Fitting a nanobody to a charged and hydrophobic site on an ArsR family regulator

A surface that mixes hydrophobic patches with charges of both signs poses a chemical problem: a binder has to cover the nonpolar groups without leaving nearby polar groups stripped of water and short of partners. The target here, an ArsR family transcriptional regulator from an Omnitrophica bacterium, offers such a site, with leucine-rich helices beside acidic and basic residues. Every structure and every effect on binding described here is predicted by computation rather than measured.

The target sequence, which may be one domain of the protein: MVDTLSLTKSKIRRALLRLFFANPSQKYYLRELERKLGYSAGNIRRELLRLKEDELFTTQKTANLLYYSLNSSHPLFEELKSIVSKTTQDDRSLKKALSSVLLKKHG

The starting nanobody (VHH): QVQLQESGGGLVQAGGSLRLSCKASGIILFFFPTTWYRQAPGKERELVALIYPLGNTKTVDSVKGRFTISRDNVQNTVYLEMNNLKPEDTAVYYCNANMSLLDLDYWGQGTQVTVSS

Computed backbone of the complex, before any changes:
């Protein structure tokens, strides 16, 4: 049985990745993301903070708004960009696609 | 199969130095935020130092200036250089590789550091 909160977090993560990788140089502030994605700002913020801890996202304060954007310097940026454009529906597909990159230097 | 193996612990006198190593197999540490934690007897595990994929680092105030985290991508190993050791640094030190994007969380078995006064 899938935890409803766990499923919701996965949907938000997928939605964030699709939105940001569709326009990789674009930045958004939290209320803008809430409007575009249809999830609560609190849940979106928690997921963004987790992804920021991976250095996948970065923030910039401009005109008293905190903007979120992709960190194009991240080592997985190009792989994620490619995978997100091809990924069908869930985090397991993303994990499967990334495992070959994460395991390339085995040993 | 993912494994993190810590080494380099031991007994050292106060003021001394040690270098801890965390060698990974089954994953490439370059892609993971990697953290050293420590746990003293009867205490909760606490973060000591963290290195990000891009090389930025973070250390806690209690060890700032004494401990340095680094990574060798060829050896797939993260290090903790510990200088000017104090008895309060006595703990089991754990290596952690964590990636929130994929809900991956890997831990080593730990290495004991004992600092005598």
């Amino acid at each position: 049985m899938v935890d409803t909160l766990s499923l919701t977090k996965s949907k938000i993560r997928r939605a964030l990745l699709r939105l940001f990788f569709a326009n990789p140089s674009q930045k958004y502030y939290l209320r803008e993301l809430e409007r575009k994605l249809g999830y609560s700002a609190g849940n979106i913020r928690r997921e963004l903070l987790r992804l920021k801890e991976d250095e996948l996202f970065t923030t910039q304060k401009t005109a008293n708004l905190l903007y979120y954007s992709l960190n194009s310097s991240h080592p997985l940026f190009e792989e994620l960009k490619s995978i997100v454009s091809k990924t069908t529906q869930d985090d397991r597909s993303l994990k499967k696609a990334l495992s070959s990159v994460l395991l390339k230097k085995h040993g | 199969q993912v494994q993190l193996q810590e080494s380099g612990g031991g007994l050292v006198q106060a003021g001394g130095s040690l270098r801890l190593s965390c060698k990974a197999s089954g994953i490439i540490l370059f892609f993971f935020p990697t953290t050293w934690y420590r746990q003293a007897p009867g205490k909760e595990r606490e973060l000591v130092a963290l290195i990000y994929p891009l090389g930025n680092t973070k250390t806690v105030d209690s060890v700032k200036g004494r401990f340095t985290i680094s990574r060798d991508n060829v050896q797939n190993t993260v290090y903790l250089e510990m200088n000017n050791l104090k008895p309060e640094d006595t703990a089991v030190y754990y290596c952690n590789a964590n990636m929130s994007l994929l809900d991956l969380d890997y831990w080593g078995q730990g290495t004991q550091v004992t600092v005598s006064s």

Numbering is sequential along each chain and follows no antibody scheme. At the start, the binder's CDR3 sets Leu101 and Leu102 against target leucines, while its Asp103 pairs with target Arg13 and Arg50. CDR1 covers the area around target Pro75 and Leu102, and CDR2 meets target Glu53 and Glu55. Each candidate is made from, and compared with, the best design so far, called the template.

1. With S100N in CDR3, the candidate ranks far higher than the starting design. Serine rests against target Arg50 and forms a hydrogen bond through its backbone to target Asp54. Asparagine keeps both contacts and adds hydrogen bonds to target Glu53 and the backbone of Arg50. Its longer, polar side chain probably reaches partners that serine cannot. Although binder Ile28 loses contact with target Lys105, this candidate becomes the template.

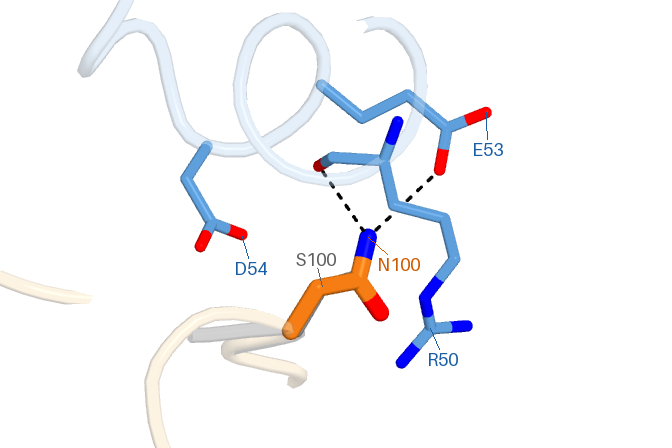
S100N is shown with the old side chain in gray, the new one in orange, and target Arg50, Glu53 and Asp54 in blue. Only one of the repeated predictions is pictured each time, with dashes for its possible hydrogen bonds; the text follows the consensus of the predictions, so the two can differ.

2. The predicted effect of L54V in CDR2 is negative. Leucine lies against target Glu55, Ser73 and Pro75, with a backbone hydrogen bond to Glu55. The shorter valine retains only the packing against Glu55. In this setting, the lost bond and reduced coverage plausibly explain the decline, and leucine stays.

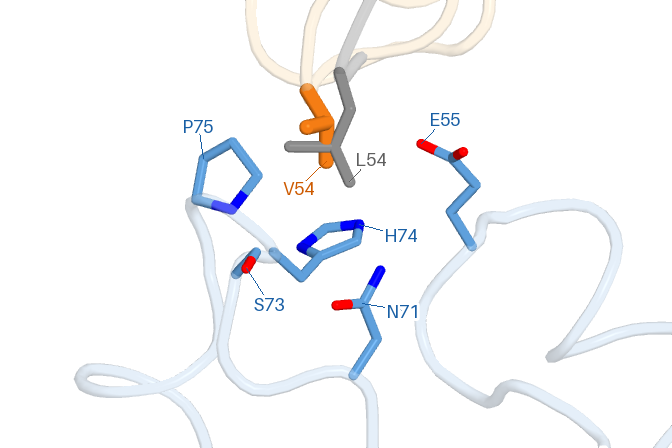
L54V is shown with target Glu55, Ser73, His74 and Pro75.

3. F31Y in CDR1 leaves the ranking about the same. Either ring contacts target Pro75, Leu76, Val101 and Leu102, suggesting that the added hydroxyl is accommodated but has little to contribute. The template keeps Phe31.

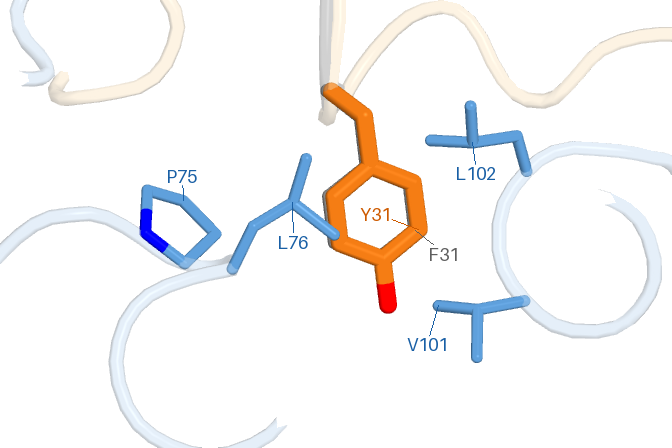
F31Y appears beside target Pro75, Leu76, Val101 and Leu102.

4. Y52E in CDR2 is predicted to destabilize the complex. Both side chains touch target Glu55, but glutamate brings a negative charge close to that acid. Repulsion is the likely cost, and a new contact between binder Leu101 and target Arg13 does not make up for it. The mutation is dropped.

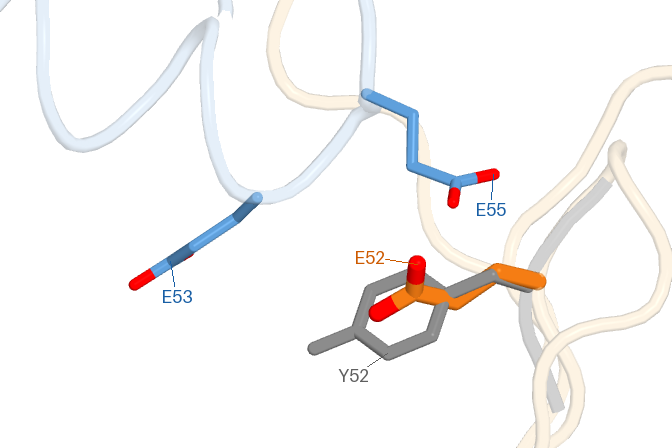
Y52E is drawn with target Glu53 and Glu55.

5. At the same position, Y52I ranks lower than the template. Isoleucine still touches target Glu55, but binder Leu54 loses its packing and backbone hydrogen bond to that residue, and binder Asn56 loses its hydrogen bond there too. The branched side chain may disturb how the loop sits. Despite a new backbone hydrogen bond from binder Asn100 to target Arg50, the candidate is set aside.

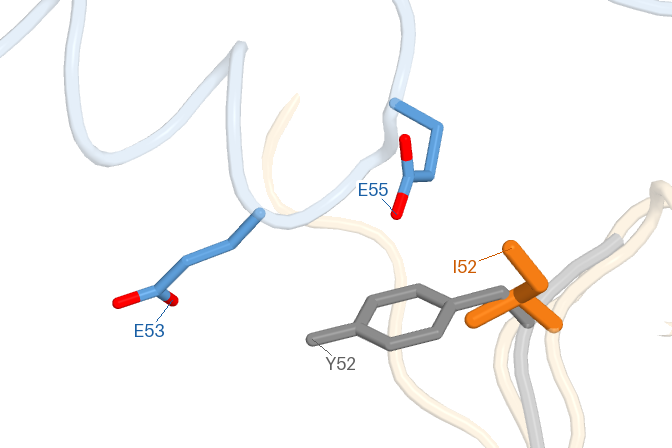
Y52I is drawn with target Glu53 and Glu55.

6. For P53Q in CDR2, the predicted effect is negative. Glutamine preserves proline's contact with target Pro75 and adds hydrogen bonds to target His74 and the backbone of target Asp54. Binder Asn100 also gains a backbone bond to target Arg50. These gains do not explain the result; perhaps proline's rigidity helps shape the loop. Proline is retained.

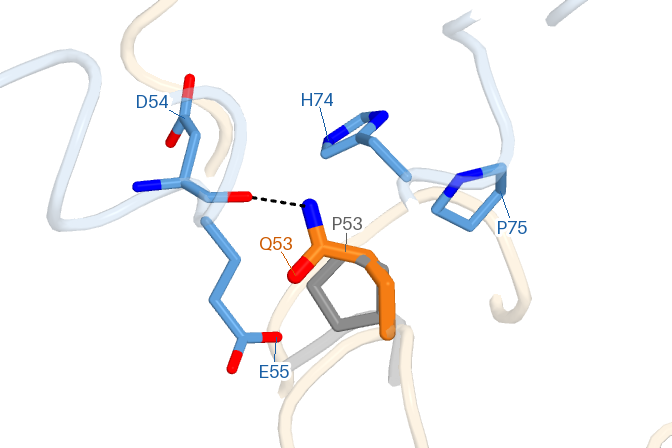
P53Q is shown among target Asp54, Glu55, His74 and Pro75.

7. Combining N56P in CDR2 with L102K in CDR3 gives a candidate that ranks far lower. In the template, Asn56 forms a hydrogen bond to target Glu55, while binder Leu102 lies against target Leu94, Lys95 and Leu98. The candidate cannot be placed reliably on the target, so its contacts are unknown. Losing the amide, constraining CDR2 and putting a charge on a largely nonpolar patch could each contribute. Neither mutation is kept.

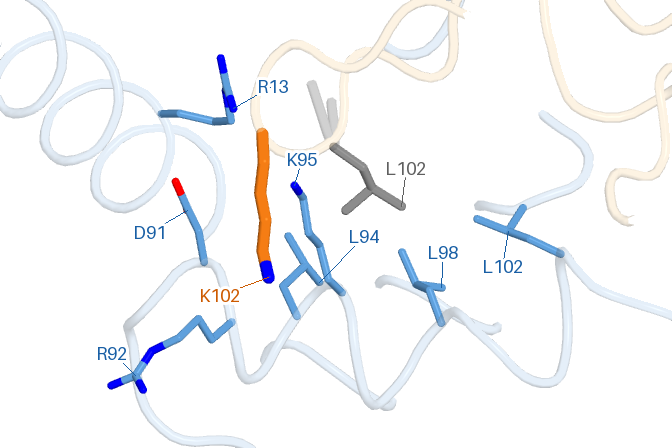
L102K, with the variant laid onto the earlier design's pose, is shown near target Leu94, Lys95 and Leu98.

8. L102W is predicted to destabilize the complex. Tryptophan still meets target Leu94 and Leu98, but gives up leucine's packing and backbone hydrogen bond with target Lys95. Elsewhere, binder Phe32 replaces Met99 against target Leu102, binder Ile28 shifts from target Lys104 to Lys105, and binder Asp103 is no longer close to the like charge of target Asp91. The bulky ring seems to force a wider readjustment, and the template keeps leucine.

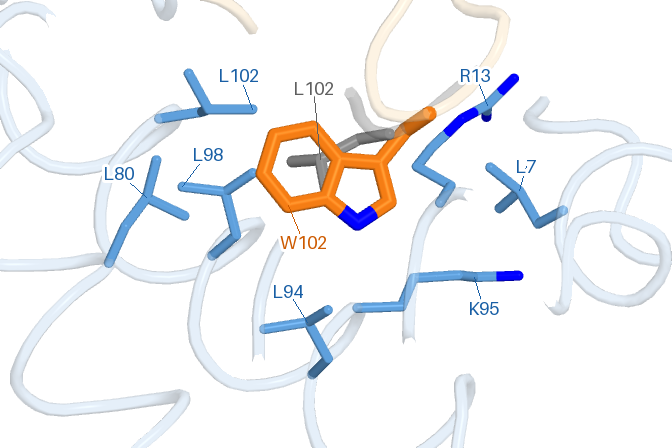
L102W appears with target Leu94, Lys95, Leu98 and Leu102.

9. P33R in CDR1 is predicted to stabilize the complex. Proline simply rests against target Asp54. Arginine forms salt bridges with target Glu53 and Asp54, lies along Glu53 and donates a hydrogen bond to its backbone. Its broad, positively charged guanidinium group appears well matched to these adjacent acids. P33R joins S100N in the template.

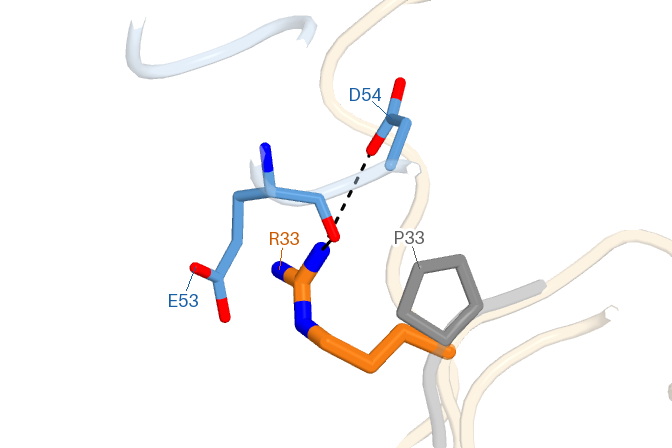
P33R is shown beside target Glu53 and Asp54.

10. The predicted effect of I28L in CDR1 is neutral. The backbone-to-backbone hydrogen bond with target Leu102 persists, and leucine adds a contact with target Lys104. A main-chain bond need not depend on the side chain, which may explain the tolerance. Ile28 remains.

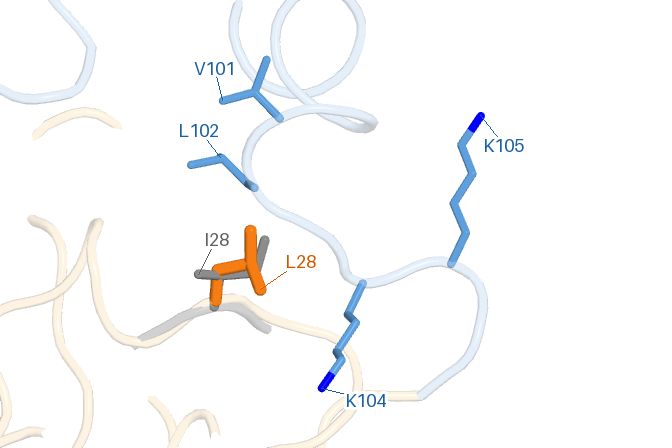
I28L is drawn with target Val101, Leu102, Lys104 and Lys105.

11. N100M has a strongly negative predicted effect. Methionine packs against target Arg50 and Asp54 and keeps the backbone hydrogen bond to Asp54, but it cannot reproduce asparagine's side-chain bond to the Arg50 backbone. Nonpolar bulk is apparently a poor substitute for a well-placed amide in these charged surroundings, so Asn100 stays.

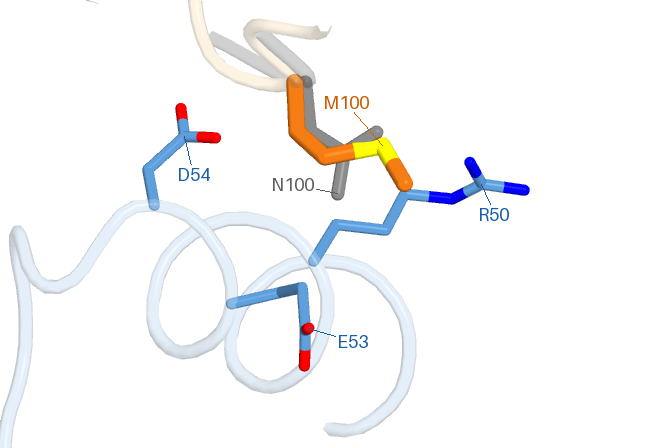
N100M appears with target Arg50, Glu53 and Asp54.

12. The candidate carrying R33K and N100K ranks lower. Binder Lys33 keeps a salt bridge to target Glu53, but lacks arginine's bridge to Asp54 and its bond to the Glu53 backbone. Binder Lys100 touches target Arg50 and Asp54 without asparagine's bond to the Arg50 backbone. Either loss could matter, and this pair cannot separate them. The template is unchanged.

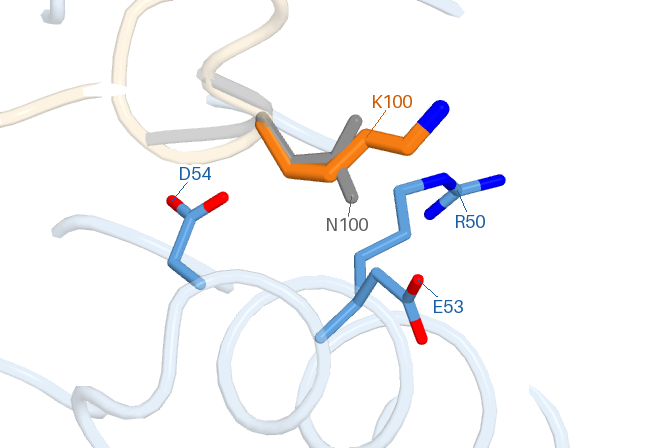
N100K is shown with target Arg50, Glu53 and Asp54.

13. Together, L54I and N56Y are predicted to destabilize the complex. Isoleucine touches target Glu55 and Ser73, but loses leucine's contact with Pro75 and the backbone hydrogen bond to Glu55. Tyrosine only grazes Glu55, where asparagine makes a hydrogen bond. A looser hold on this target acid is a plausible shared cause, and both mutations are discarded.

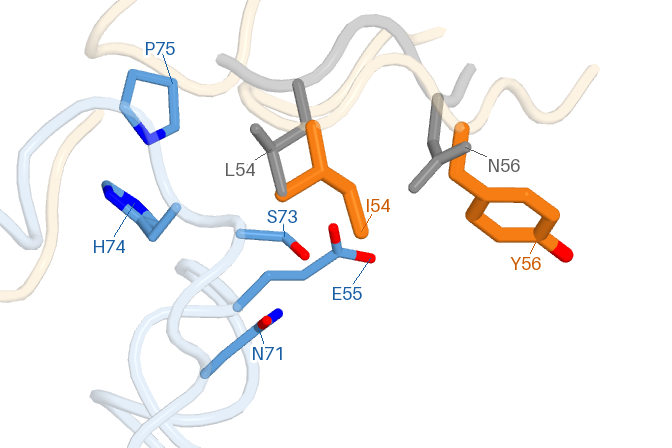
L54I and N56Y are drawn with target Glu55, Ser73, His74 and Pro75.

14. Pairing Y52G with L54V has a positive predicted effect. Glycine gives up tyrosine's hydrogen bond and packing with target Glu53 and hardly reaches Glu55; binder Arg33 also stops packing against Glu53. Valine, however, keeps the backbone hydrogen bond to target Glu55 and trades contact with target Pro75 for His74. Binder Pro53 gains contacts with target Glu55 and His74, and binder Asn56 now packs against Glu55.

Since L54V alone ranks lower on an earlier template, removing the tyrosine ring may let the loop settle in a way that suits valine. Y52G is not tested alone, so the gain belongs to the pair, and both enter the template.

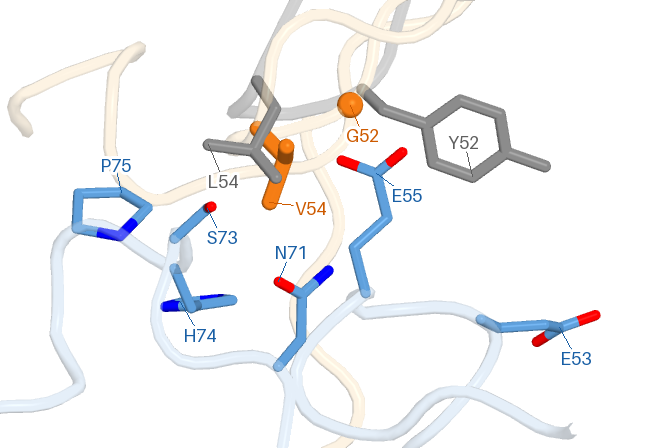
Y52G and L54V are shown with target Glu53, Glu55, Ser73, His74 and Pro75.

15. With R33Y, the candidate ranks lower. Tyrosine makes only a glancing contact with target Glu53, losing the salt bridges to Glu53 and Asp54 and the bond to the Glu53 backbone. Some packing shifts elsewhere, and binder Leu102 loses its backbone bond to target Lys95. The missing charge pairing is the simplest explanation, and Arg33 is kept.

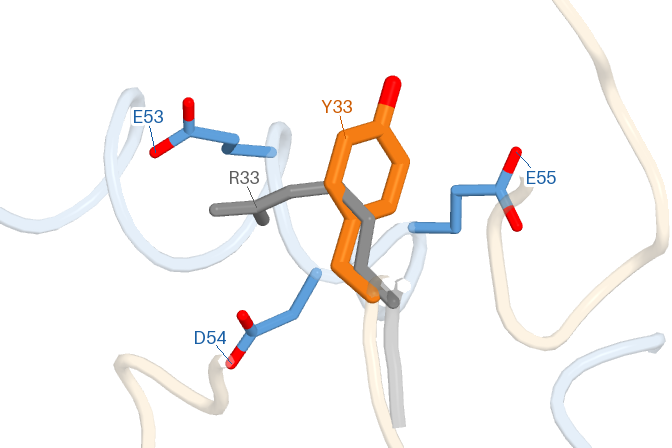
R33Y appears beside target Glu53, Asp54 and Glu55.

16. On the current template, I28L makes no appreciable difference to the ranking. Leucine keeps the main-chain bond to target Leu102 and the contacts with target Lys104 and Lys105, but no longer packs against Leu102. Binder Pro53 gains a contact with target Asp54. These small exchanges seem to matter little, and Ile28 stays.

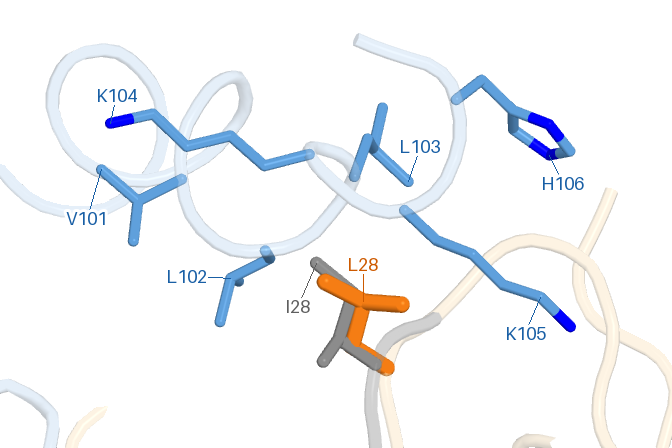
I28L is shown along the target stretch from Val101 to His106.

17. I28F and F31Y together rank about level with the template. Binder Phe28 holds the main-chain bond to target Leu102 while losing isoleucine's packing against target Leu102, Lys104 and Lys105. Binder Tyr31 covers the same residues as phenylalanine. This fits the tolerance seen earlier at both positions, although offsetting effects remain possible. Neither mutation is adopted.

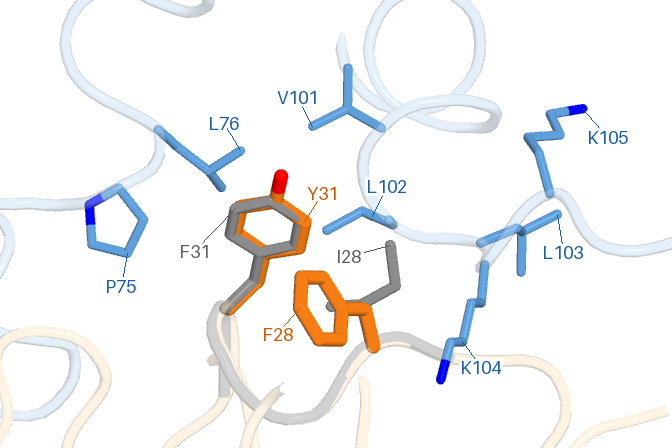
I28F and F31Y are drawn with target Pro75, Leu76, Val101, Leu102, Lys104 and Lys105.

18. L101W in CDR3 is predicted to destabilize the complex severely. Leucine sits among target Leu17, Leu51, Leu56 and Leu80, with backbone hydrogen bonds to target Arg13 and Asp54. Tryptophan keeps all of these and also presses against target Arg13, Arg50 and Asp54. Meanwhile, binder Asp103 loses its salt bridge to Arg13, and binder Asn100 loses its side-chain bond to the Arg50 backbone, bonding to that residue through its own backbone instead. The large ring probably crowds the pocket's polar rim, and the mutation is rejected.

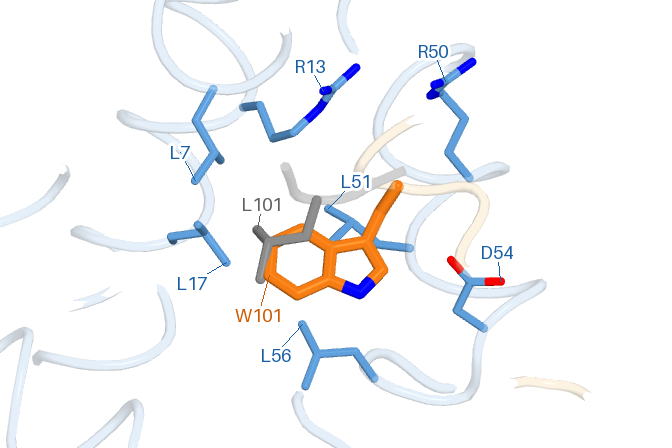
L101W is shown among target Arg13, Leu17, Arg50, Leu51, Asp54 and Leu56.

The best design overall is candidate 14, which carries P33R, Y52G, L54V and S100N. It ranks far higher than the starting nanobody, and its interface is predicted with confidence.

Its sequence: QVQLQESGGGLVQAGGSLRLSCKASGIILFFFRTTWYRQAPGKERELVALIGPVGNTKTVDSVKGRFTISRDNVQNTVYLEMNNLKPEDTAVYYCNANMNLLDLDYWGQGTQVTVSS

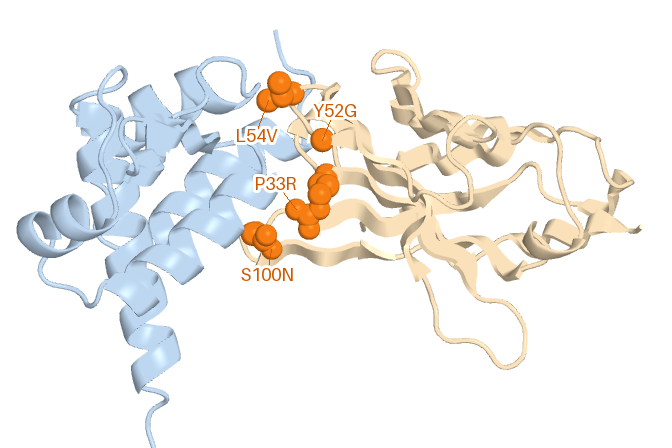
The whole final complex is shown with the target in pale blue, the binder in pale orange, and the side chains that differ from the start as orange spheres.

Against this target, the predictions favor moderately sized hydrophobic anchors bordered by well-placed polar groups. Binder Leu101 fills the leucine-lined pocket, and binder Leu102 lies along target Leu94, Lys95 and Leu98. The binder's Phe30, Phe31 and Met99 cover the patch around target Pro75 and Leu76. Binder position 31 accepts phenylalanine or tyrosine, and position 28 tolerates the hydrophobic replacements tried, all of which keep its main-chain bond.

At the polar border, the predictions favor arginine at binder position 33 to bridge target Glu53 and Asp54, and asparagine at 100 to bond with the backbone of target Arg50, while binder Asp103 stays paired with target Arg13 and Arg50. In CDR2, they favor Gly52 and Val54 as a pair, with Pro53 retained and with Asn56 and the backbone of Val54 bonded to target Glu55. They disfavor tryptophan at binder positions 101 and 102, methionine at 100, tyrosine at 33, an acid at 52, and CDR2 changes that break the hydrogen bonds to target Glu55.